Design review of a nanobody against CutA

The starting design is a 119-residue nanobody that sits on the divalent-cation tolerance protein CutA from Gammaproteobacteria, mainly through CDR2 and CDR3. Every structure and outcome here is a model's prediction, not an experimental finding.

Target sequence: MFQVVLCNCPSRVVAEQIAEQLVTEQLVACVNLVPGITSVYQWQGKIEKEDEVMLLIKTTAEIFDELSARIEALHPYEVPEVIALDIQQGNNAYLDWIAGSLK

Starting design: QVQLQESGGGLVQAGGSLRLSCAASGFTFSRSVMGWYRQAPGKEREFVAWILKLGFTEYADSVKGRFTISRDNAKNTVYLQMNSLKPEDTAVYYCARVRMYGAIELNYWGQGTQVTVSS

The two are predicted to dock like this:
Amino acid sequence: MFQVVLCNCPSRVVAEQIAEQLVTEQLVACVNLVPGITSVYQWQGKIEKEDEVMLLIKTTAEIFDELSARIEALHPYEVPEVIALDIQQGNNAYLDWIAGSLK
Amino acid sequence: QVQLQESGGGLVQAGGSLRLSCAASGFTFSRSVMGWYRQAPGKEREFVAWILKLGFTEYADSVKGRFTISRDNAKNTVYLQMNSLKPEDTAVYYCARVRMYGAIELNYWGQGTQVTVSS
Repeated sequence: MFQVVLCNCPSRVVAEQIAEQLVTEQLVACVNLVPGITSVYQWQGKIEKEDEVMLLIKTTAEIFDELSARIEALHPYEVPEVIALDIQQGNNAYLDWIAGSLK
Repeated sequence: QVQLQESGGGLVQAGGSLRLSCAASGFTFSRSVMGWYRQAPGKEREFVAWILKLGFTEYADSVKGRFTISRDNAKNTVYLQMNSLKPEDTAVYYCARVRMYGAIELNYWGQGTQVTVSS
């Protein structure tokens, strides 16, 4: 099953470094970096707003556990966000390319 | 107990170099994000550089290309190599153990070491 995995980073520099490492290790086919993210959440009873950069990661469900563990090792957050969405449809050539890019 | 001890500060002329060291104890150094921050008189403490657990680095724009952060996990030590120093780099430099919950930083600080850059 093909997946898009979402992961937020504290800066573009960190996002680029993680993305490059994951592609190099063939855990992912592609990572899009989405700047301009404002994350809103509750922290210690207060509403916080923080700027982040989101990674949109293309991979497979079979690799997800290894990918998630590797992101945790690379990521500066104590508890990084790593969540997967299944790809319901895609053009076959692109999906084949994803599968062929992975270890 | 987390302990961070900076050293290597001093007086240097503009264009010169200094290397700061920070000896760390009381936590698992190799699994920690470490950083350098600085505080000039009358200003807030500002980010200088991070080094992540597996060696990735990030720098403030004002120091990119001039400063290099590094770590030696065998010695539990983080370093800041400062080249091409400018008078605006004058500050107390603090070593930090950086913990991040989301984008929120909860840092442990060293005592600081003075860096003074004369023109």

Numbering is sequential along each chain, not by antibody convention. In CDR2, Leu52, Leu54 and Phe56 lie against a largely helical target patch that includes Val14, Gln17 and Leu74. CDR3 follows the target loop from Pro76 to Glu78, then crosses strands carrying Tyr41, Trp43, Glu48 and Glu50. All substitutions are in the binder, and the residues they contact belong to the target.

Variant 1. Methionine goes in place of Leu52, which touches Val14 and Pro76, and threonine in place of Phe56, which covers Gln17, Ile18, Gln21 and Leu74. This variant is predicted to bind much less tightly than the running best, the starting design. No reliable pose emerges. Lost hydrophobic contact is a plausible cause, though the two substitutions cannot be separated.

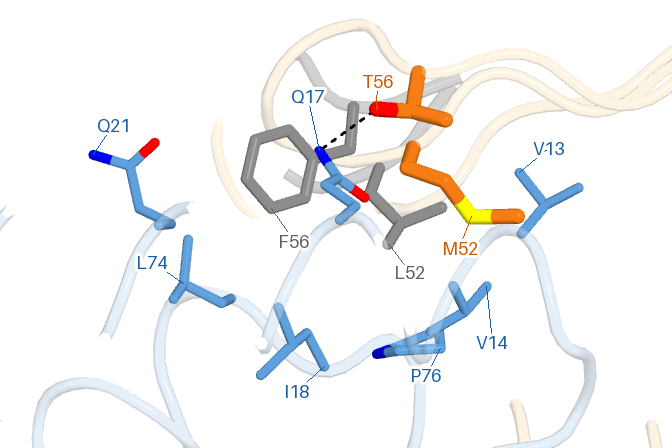
Methionine 52 and threonine 56 near target Val14, Gln17, Leu74 and Pro76, with old side chains gray, new ones orange and target residues blue. Each close-up shows one of several predicted models, with close polar atoms joined by dashes; the text counts only contacts that most of the models share.

Variant 2. Tyrosine goes in place of Lys53, which hydrogen-bonds to the backbone of Glu72 and His75, and lysine in place of Glu58, which hydrogen-bonds to Ser11 and touches Val13. Predicted affinity is far lower than that of the running best. The binder cannot be placed with confidence, perhaps because two polar anchors change at once.

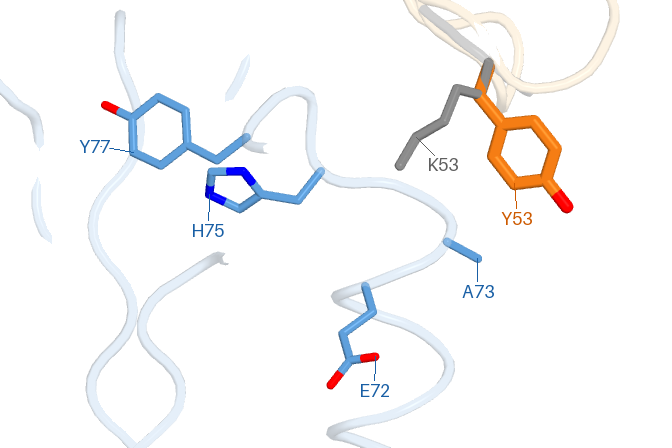
Tyrosine in place of Lys53, laid onto the earlier pose near target Glu72 and His75.

Variant 3. Lysine replaces Arg99, the salt-bridge partner of Glu78, and isoleucine replaces Met100, which rests on Pro76 and Tyr77 and shares a backbone hydrogen bond with Glu78. The thing to know about this pair is that it greatly weakens the modelled interaction. The pose is uncertain. Lysine keeps the charge, so suspicion falls on isoleucine, whose branching near the backbone may disturb that hydrogen bond.

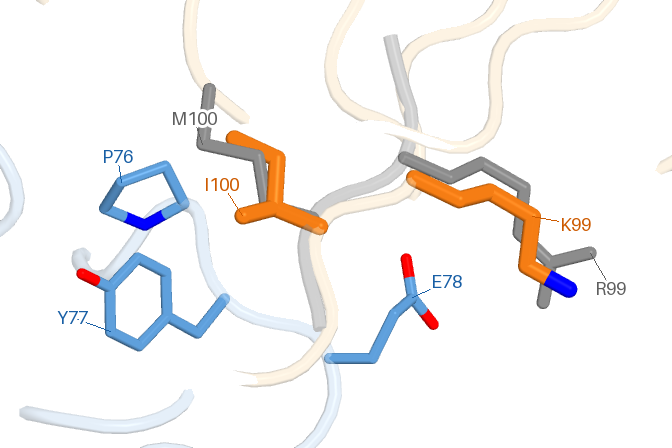
Lysine 99 and isoleucine 100 with target Pro76, Tyr77 and Glu78.

Variant 4. Threonine goes in place of Phe56 on the helical patch, and histidine in place of Arg99 beside Glu78. Introduced together, they severely impair predicted binding, leaving no dependable pose. Both variants with threonine 56 fare badly, suggesting that it is too small or polar for the patch, although neither tests it alone.

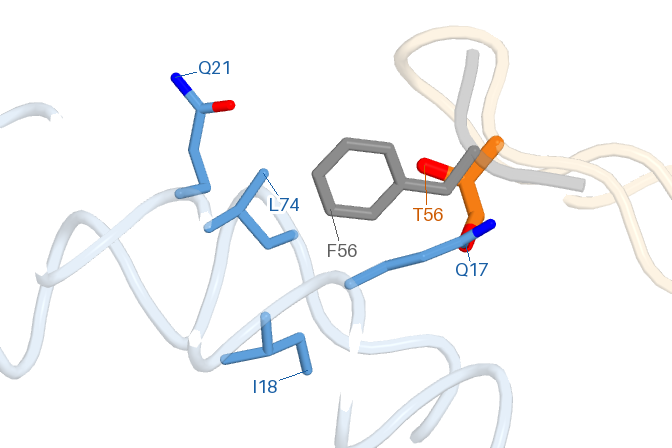
Threonine in place of Phe56, with target Gln17, Ile18, Gln21 and Leu74.

Variant 5. Leucine goes in place of Phe56 on the helical patch, and arginine in place of Gly102, which only grazes Tyr41 and Tyr77. What this does to predicted binding is improve it, and the variant becomes the running best. Leu56 keeps contact with Gln17 and Leu74, while Arg102 lies against Tyr41 and forms salt bridges with Glu52 and Glu81. Reaching these acids probably helps, though leucine may contribute too.

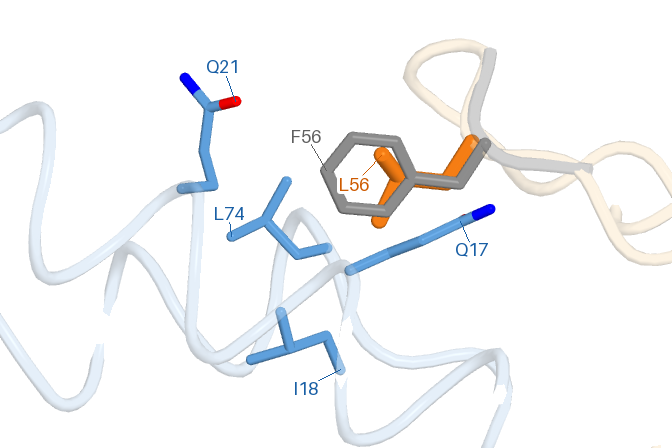
Leucine in place of Phe56, with target Gln17, Ile18, Gln21 and Leu74.

Variant 6. Leucine replaces both Met100, now touching Pro10 as well as Pro76 and Tyr77, and Arg102, the partner of Glu52 and Glu81. This variant shows poorer computed binding. Leu100 keeps the backbone bond to Glu78 but loses Pro10, and Leu102 retains only Tyr41. The lost salt bridges likely outweigh a new contact between binder Ala103 and Glu52.

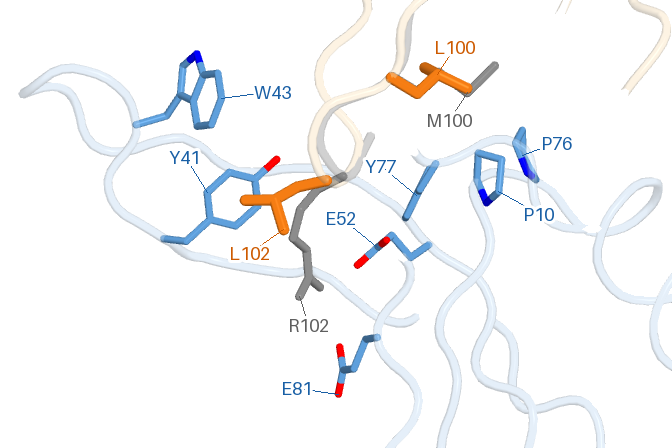
Leucines 100 and 102 with target Pro10, Tyr41, Glu52, Tyr77 and Glu81.

Variant 7. Phenylalanine goes in place of the salt-bridging Arg102, and valine in place of Ile104, which touches Tyr41, Trp43 and Glu48. The variant is expected to bind less tightly than the running best. Val104 keeps the same partners, Phe102 meets Tyr41 and Trp43, and binder Ala103 gains contacts while Met100 loses Pro10. Aromatic packing apparently cannot replace charge pairing at 102.

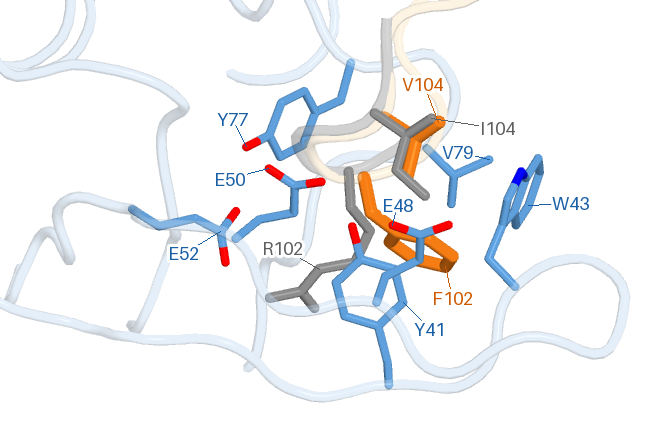
Phenylalanine 102 and valine 104 with target Tyr41, Trp43, Glu48 and Glu52.

Variant 8. Valine replaces Lys53, which holds the backbone of Glu72 and His75, and tyrosine replaces Ala103, which touches Glu50. Computed affinity appears far lower than that of the running best, and no convincing pose is found. Valine cannot make lysine's hydrogen bonds, and the tyrosine ring may crowd the strands. Either could be responsible.

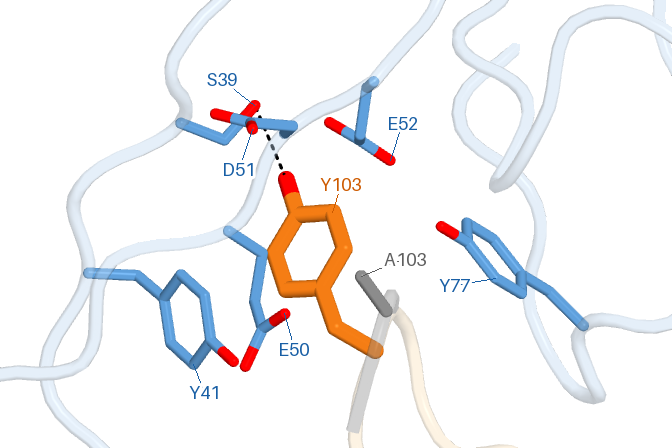
Tyrosine in place of Ala103, with target Tyr41, Glu50, Asp51 and Glu52.

Variant 9. Threonine goes in place of Met100, against Pro10, Pro76 and Tyr77, and alanine in place of Arg102, against Tyr41, Glu52 and Glu81. The point to note is that the predicted interaction weakens sharply. There is no trustworthy pose to inspect, but shortening both side chains probably strips CDR3 of packing and salt bridges together.

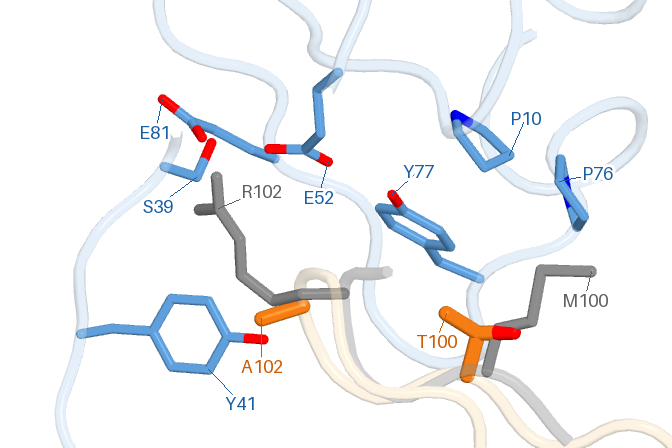
Threonine 100 and alanine 102 with target Tyr41, Glu52, Pro76 and Glu81.

Variant 10. Aspartate replaces Glu58, beside Ser11 and Val13, and serine replaces Arg99, paired with Glu78. In this binder, the substitutions have essentially no effect on predicted binding, and variant 5 remains the running best. Asp58 keeps both contacts and adds Val14, Ser99 hydrogen-bonds to Glu78, and binder Trp50 gains contact with Pro10. The salt bridge at 99 therefore seems dispensable.

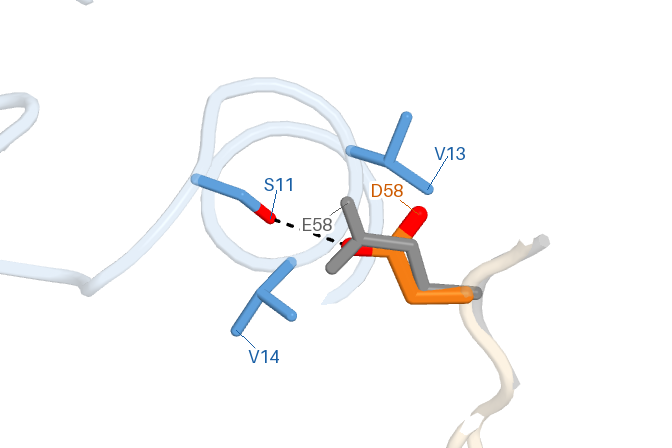
Aspartate in place of Glu58, with target Ser11, Val13 and Val14.

Variant 11. Glutamine goes in place of Leu56, on Gln17 and Leu74, and histidine in place of Arg102, on Tyr41 and the two glutamates. Their effect on modelled binding is to reduce it. Gln56 loses Leu74, His102 keeps only Tyr41, and binder Arg99 loses its salt bridge. Histidine, shorter and mostly neutral, is probably a poor stand-in for arginine, and glutamine may be too polar for Leu74.

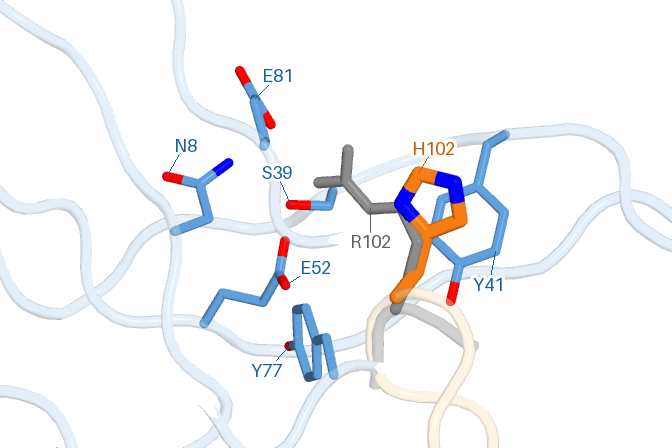
Histidine in place of Arg102, with target Tyr41, Glu52, Tyr77 and Glu81.

Variant 12. Lysine replaces both Ala103, next to Glu50, and Ile104, on Tyr41, Trp43 and Glu48. This variant shows better predicted binding and becomes the running best. Lys103 hydrogen-bonds to the backbone of Pro10 and Asp51 and lies against Pro10, Glu50 and Tyr77. Lys104 keeps isoleucine's partners and adds a salt bridge to Glu48. Long chains with positive tips seem to suit this aromatic, acidic surface, even though binder Leu56 loses Leu74, Met100 loses Pro10 and Arg99 loses its salt bridge.

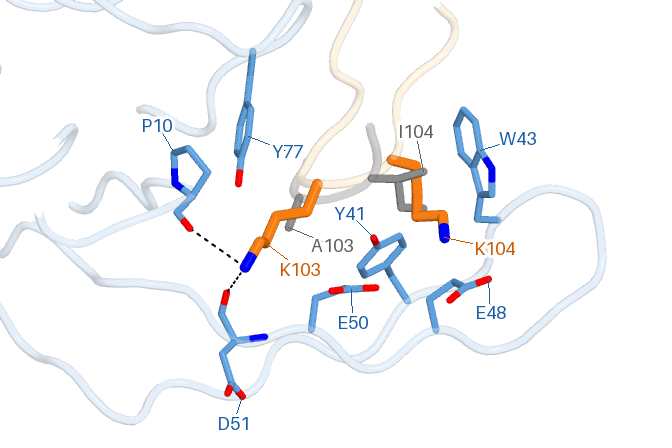
Lysines 103 and 104 with target Pro10, Tyr41, Trp43, Glu48 and Asp51.

Variant 13. Asparagine goes in place of Lys103, bonded to Pro10 and Asp51, and valine in place of Lys104, paired with Glu48. The variant is predicted to bind far less tightly than the running best. Asn103 touches only Glu50, Val104 loses Tyr41 and the salt bridge, and binder Leu106 leaves Trp43. Reduced reach and charge are the likely causes.

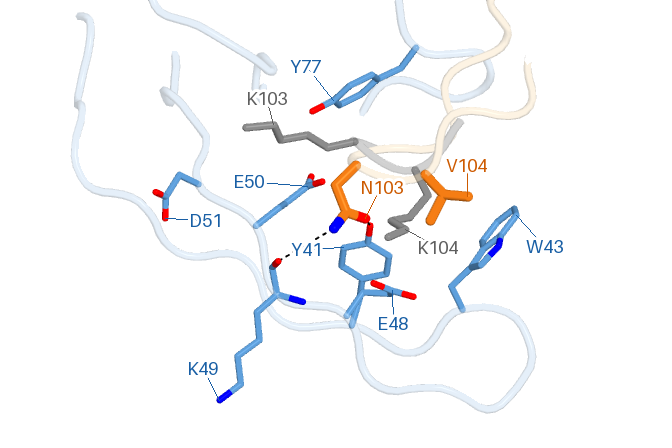
Asparagine 103 and valine 104 with target Tyr41, Trp43, Glu48 and Glu50.

Variant 14. Valine replaces Lys53, which bonds to Glu72 and His75 and touches Ala73, and arginine replaces Lys104 beside Glu48. Seemingly, modelled affinity falls far below that of the running best. Arg104 keeps its partners and adds a salt bridge to Glu50, whereas Val53 merely brushes Ala73 and neighboring CDR2 contacts shift. This points toward the lost hydrogen bonds at 53, without clearing arginine.

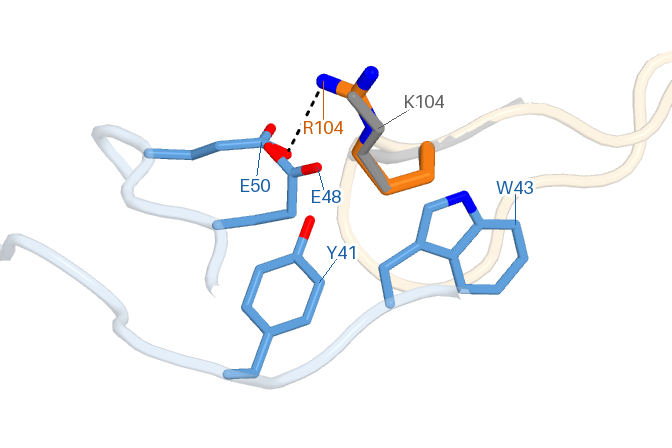
Arginine in place of Lys104, with target Tyr41, Trp43, Glu48 and Glu50.

Variant 15. Phenylalanine goes in place of Leu52, on Pro76, and histidine in place of Lys104, on Tyr41, Trp43 and Glu48. The thing to know here is that the computed interaction is much weaker. Phe52 adds Val14, and His104 keeps the packing and hydrogen-bonds to Tyr41 but forms no salt bridge. Losing the charge opposite Glu48 may be the main cost.

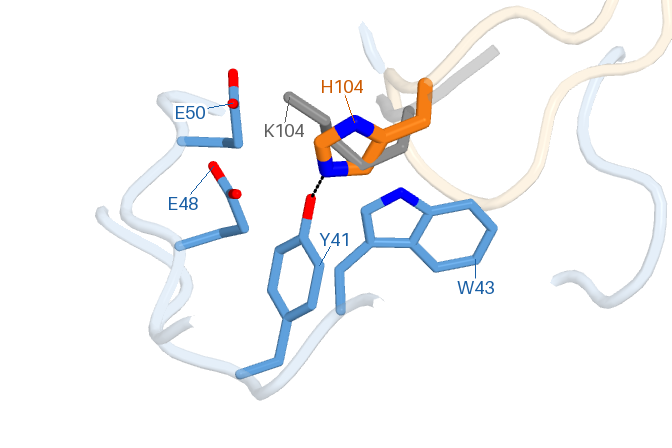
Histidine in place of Lys104, with target Tyr41, Trp43, Glu48 and Glu50.

Variant 16. Phenylalanine goes in place of Leu52, on Pro76, and glutamate in place of Leu54, on Ala73 and Leu74. Introduced together, they improve predicted binding, and both are carried forward. Phe52 spans Val14 and Pro76, Glu54 keeps leucine's contacts while forming a salt bridge with Arg70, and binder Leu56 regains Leu74. Charge pairing and fuller packing may both help. Since Phe52 is accommodated here, histidine probably explains the loss in variant 15.

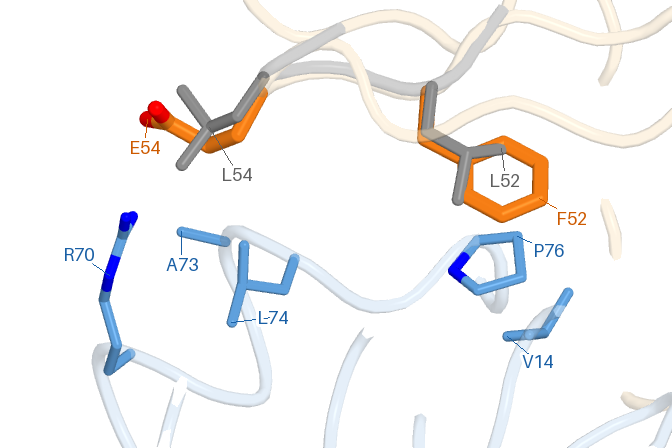
Phenylalanine 52 and glutamate 54 with target Val14, Arg70, Leu74 and Pro76.

Variant 17. Tyrosine replaces Val98, which scarcely reaches Glu78, and aspartate replaces Leu106, which rests on Trp43. What this does to predicted binding is reduce it greatly, and the pose is unresolved. A carboxylate may sit poorly against tryptophan, or the bulky tyrosine may distort CDR3, but there are no contacts to decide between them.

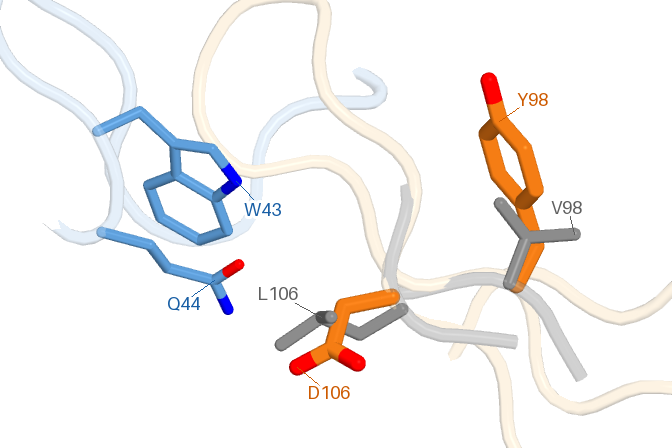
Tyrosine 98 and aspartate 106 with target Trp43 and Gln44.

The best design overall is variant 16, which has a confidently modelled interface and is predicted to bind far better than the start. It carries Phe52, Glu54, Leu56, Arg102, Lys103 and Lys104.

Final design: QVQLQESGGGLVQAGGSLRLSCAASGFTFSRSVMGWYRQAPGKEREFVAWIFKEGLTEYADSVKGRFTISRDNAKNTVYLQMNSLKPEDTAVYYCARVRMYRKKELNYWGQGTQVTVSS

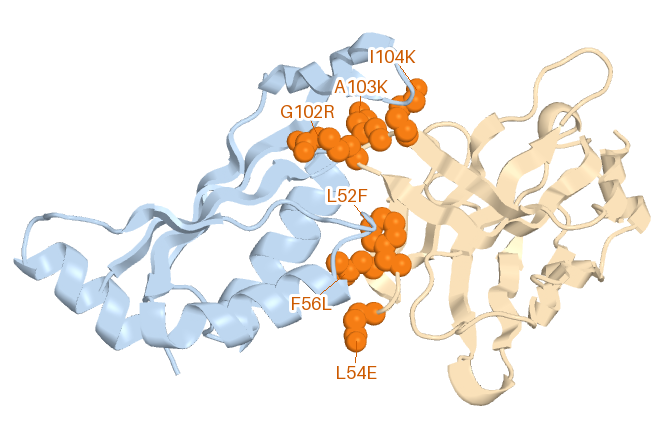
The final complex, with the target pale blue, the binder pale orange and side chains that differ from the start as orange spheres.

The predictions favor long, positive side chains in CDR3: Arg102 for target Glu52 and Glu81, Lys103 for the backbone of Pro10 and Asp51, and Lys104 for Glu48 and the neighboring aromatic rings. They also favor keeping Met100 on the target's Pro76 and Tyr77, and Leu106 on its Trp43. In CDR2 they favor hydrophobic residues at 52 and 56, Lys53 to bond with the target backbone, and glutamate at 54 facing target Arg70. Binder positions 58 and 99 appear to accept smaller polar residues that keep a hydrogen bond.

Because every substitution is tested in a pair, these preferences are inferences. On that basis, the predictions argue against uncharged residues at 102 to 104, replacing Lys53, polar residues at 56, beta-branched residues at 100, and a bulky residue at 98 combined with an acid at 106.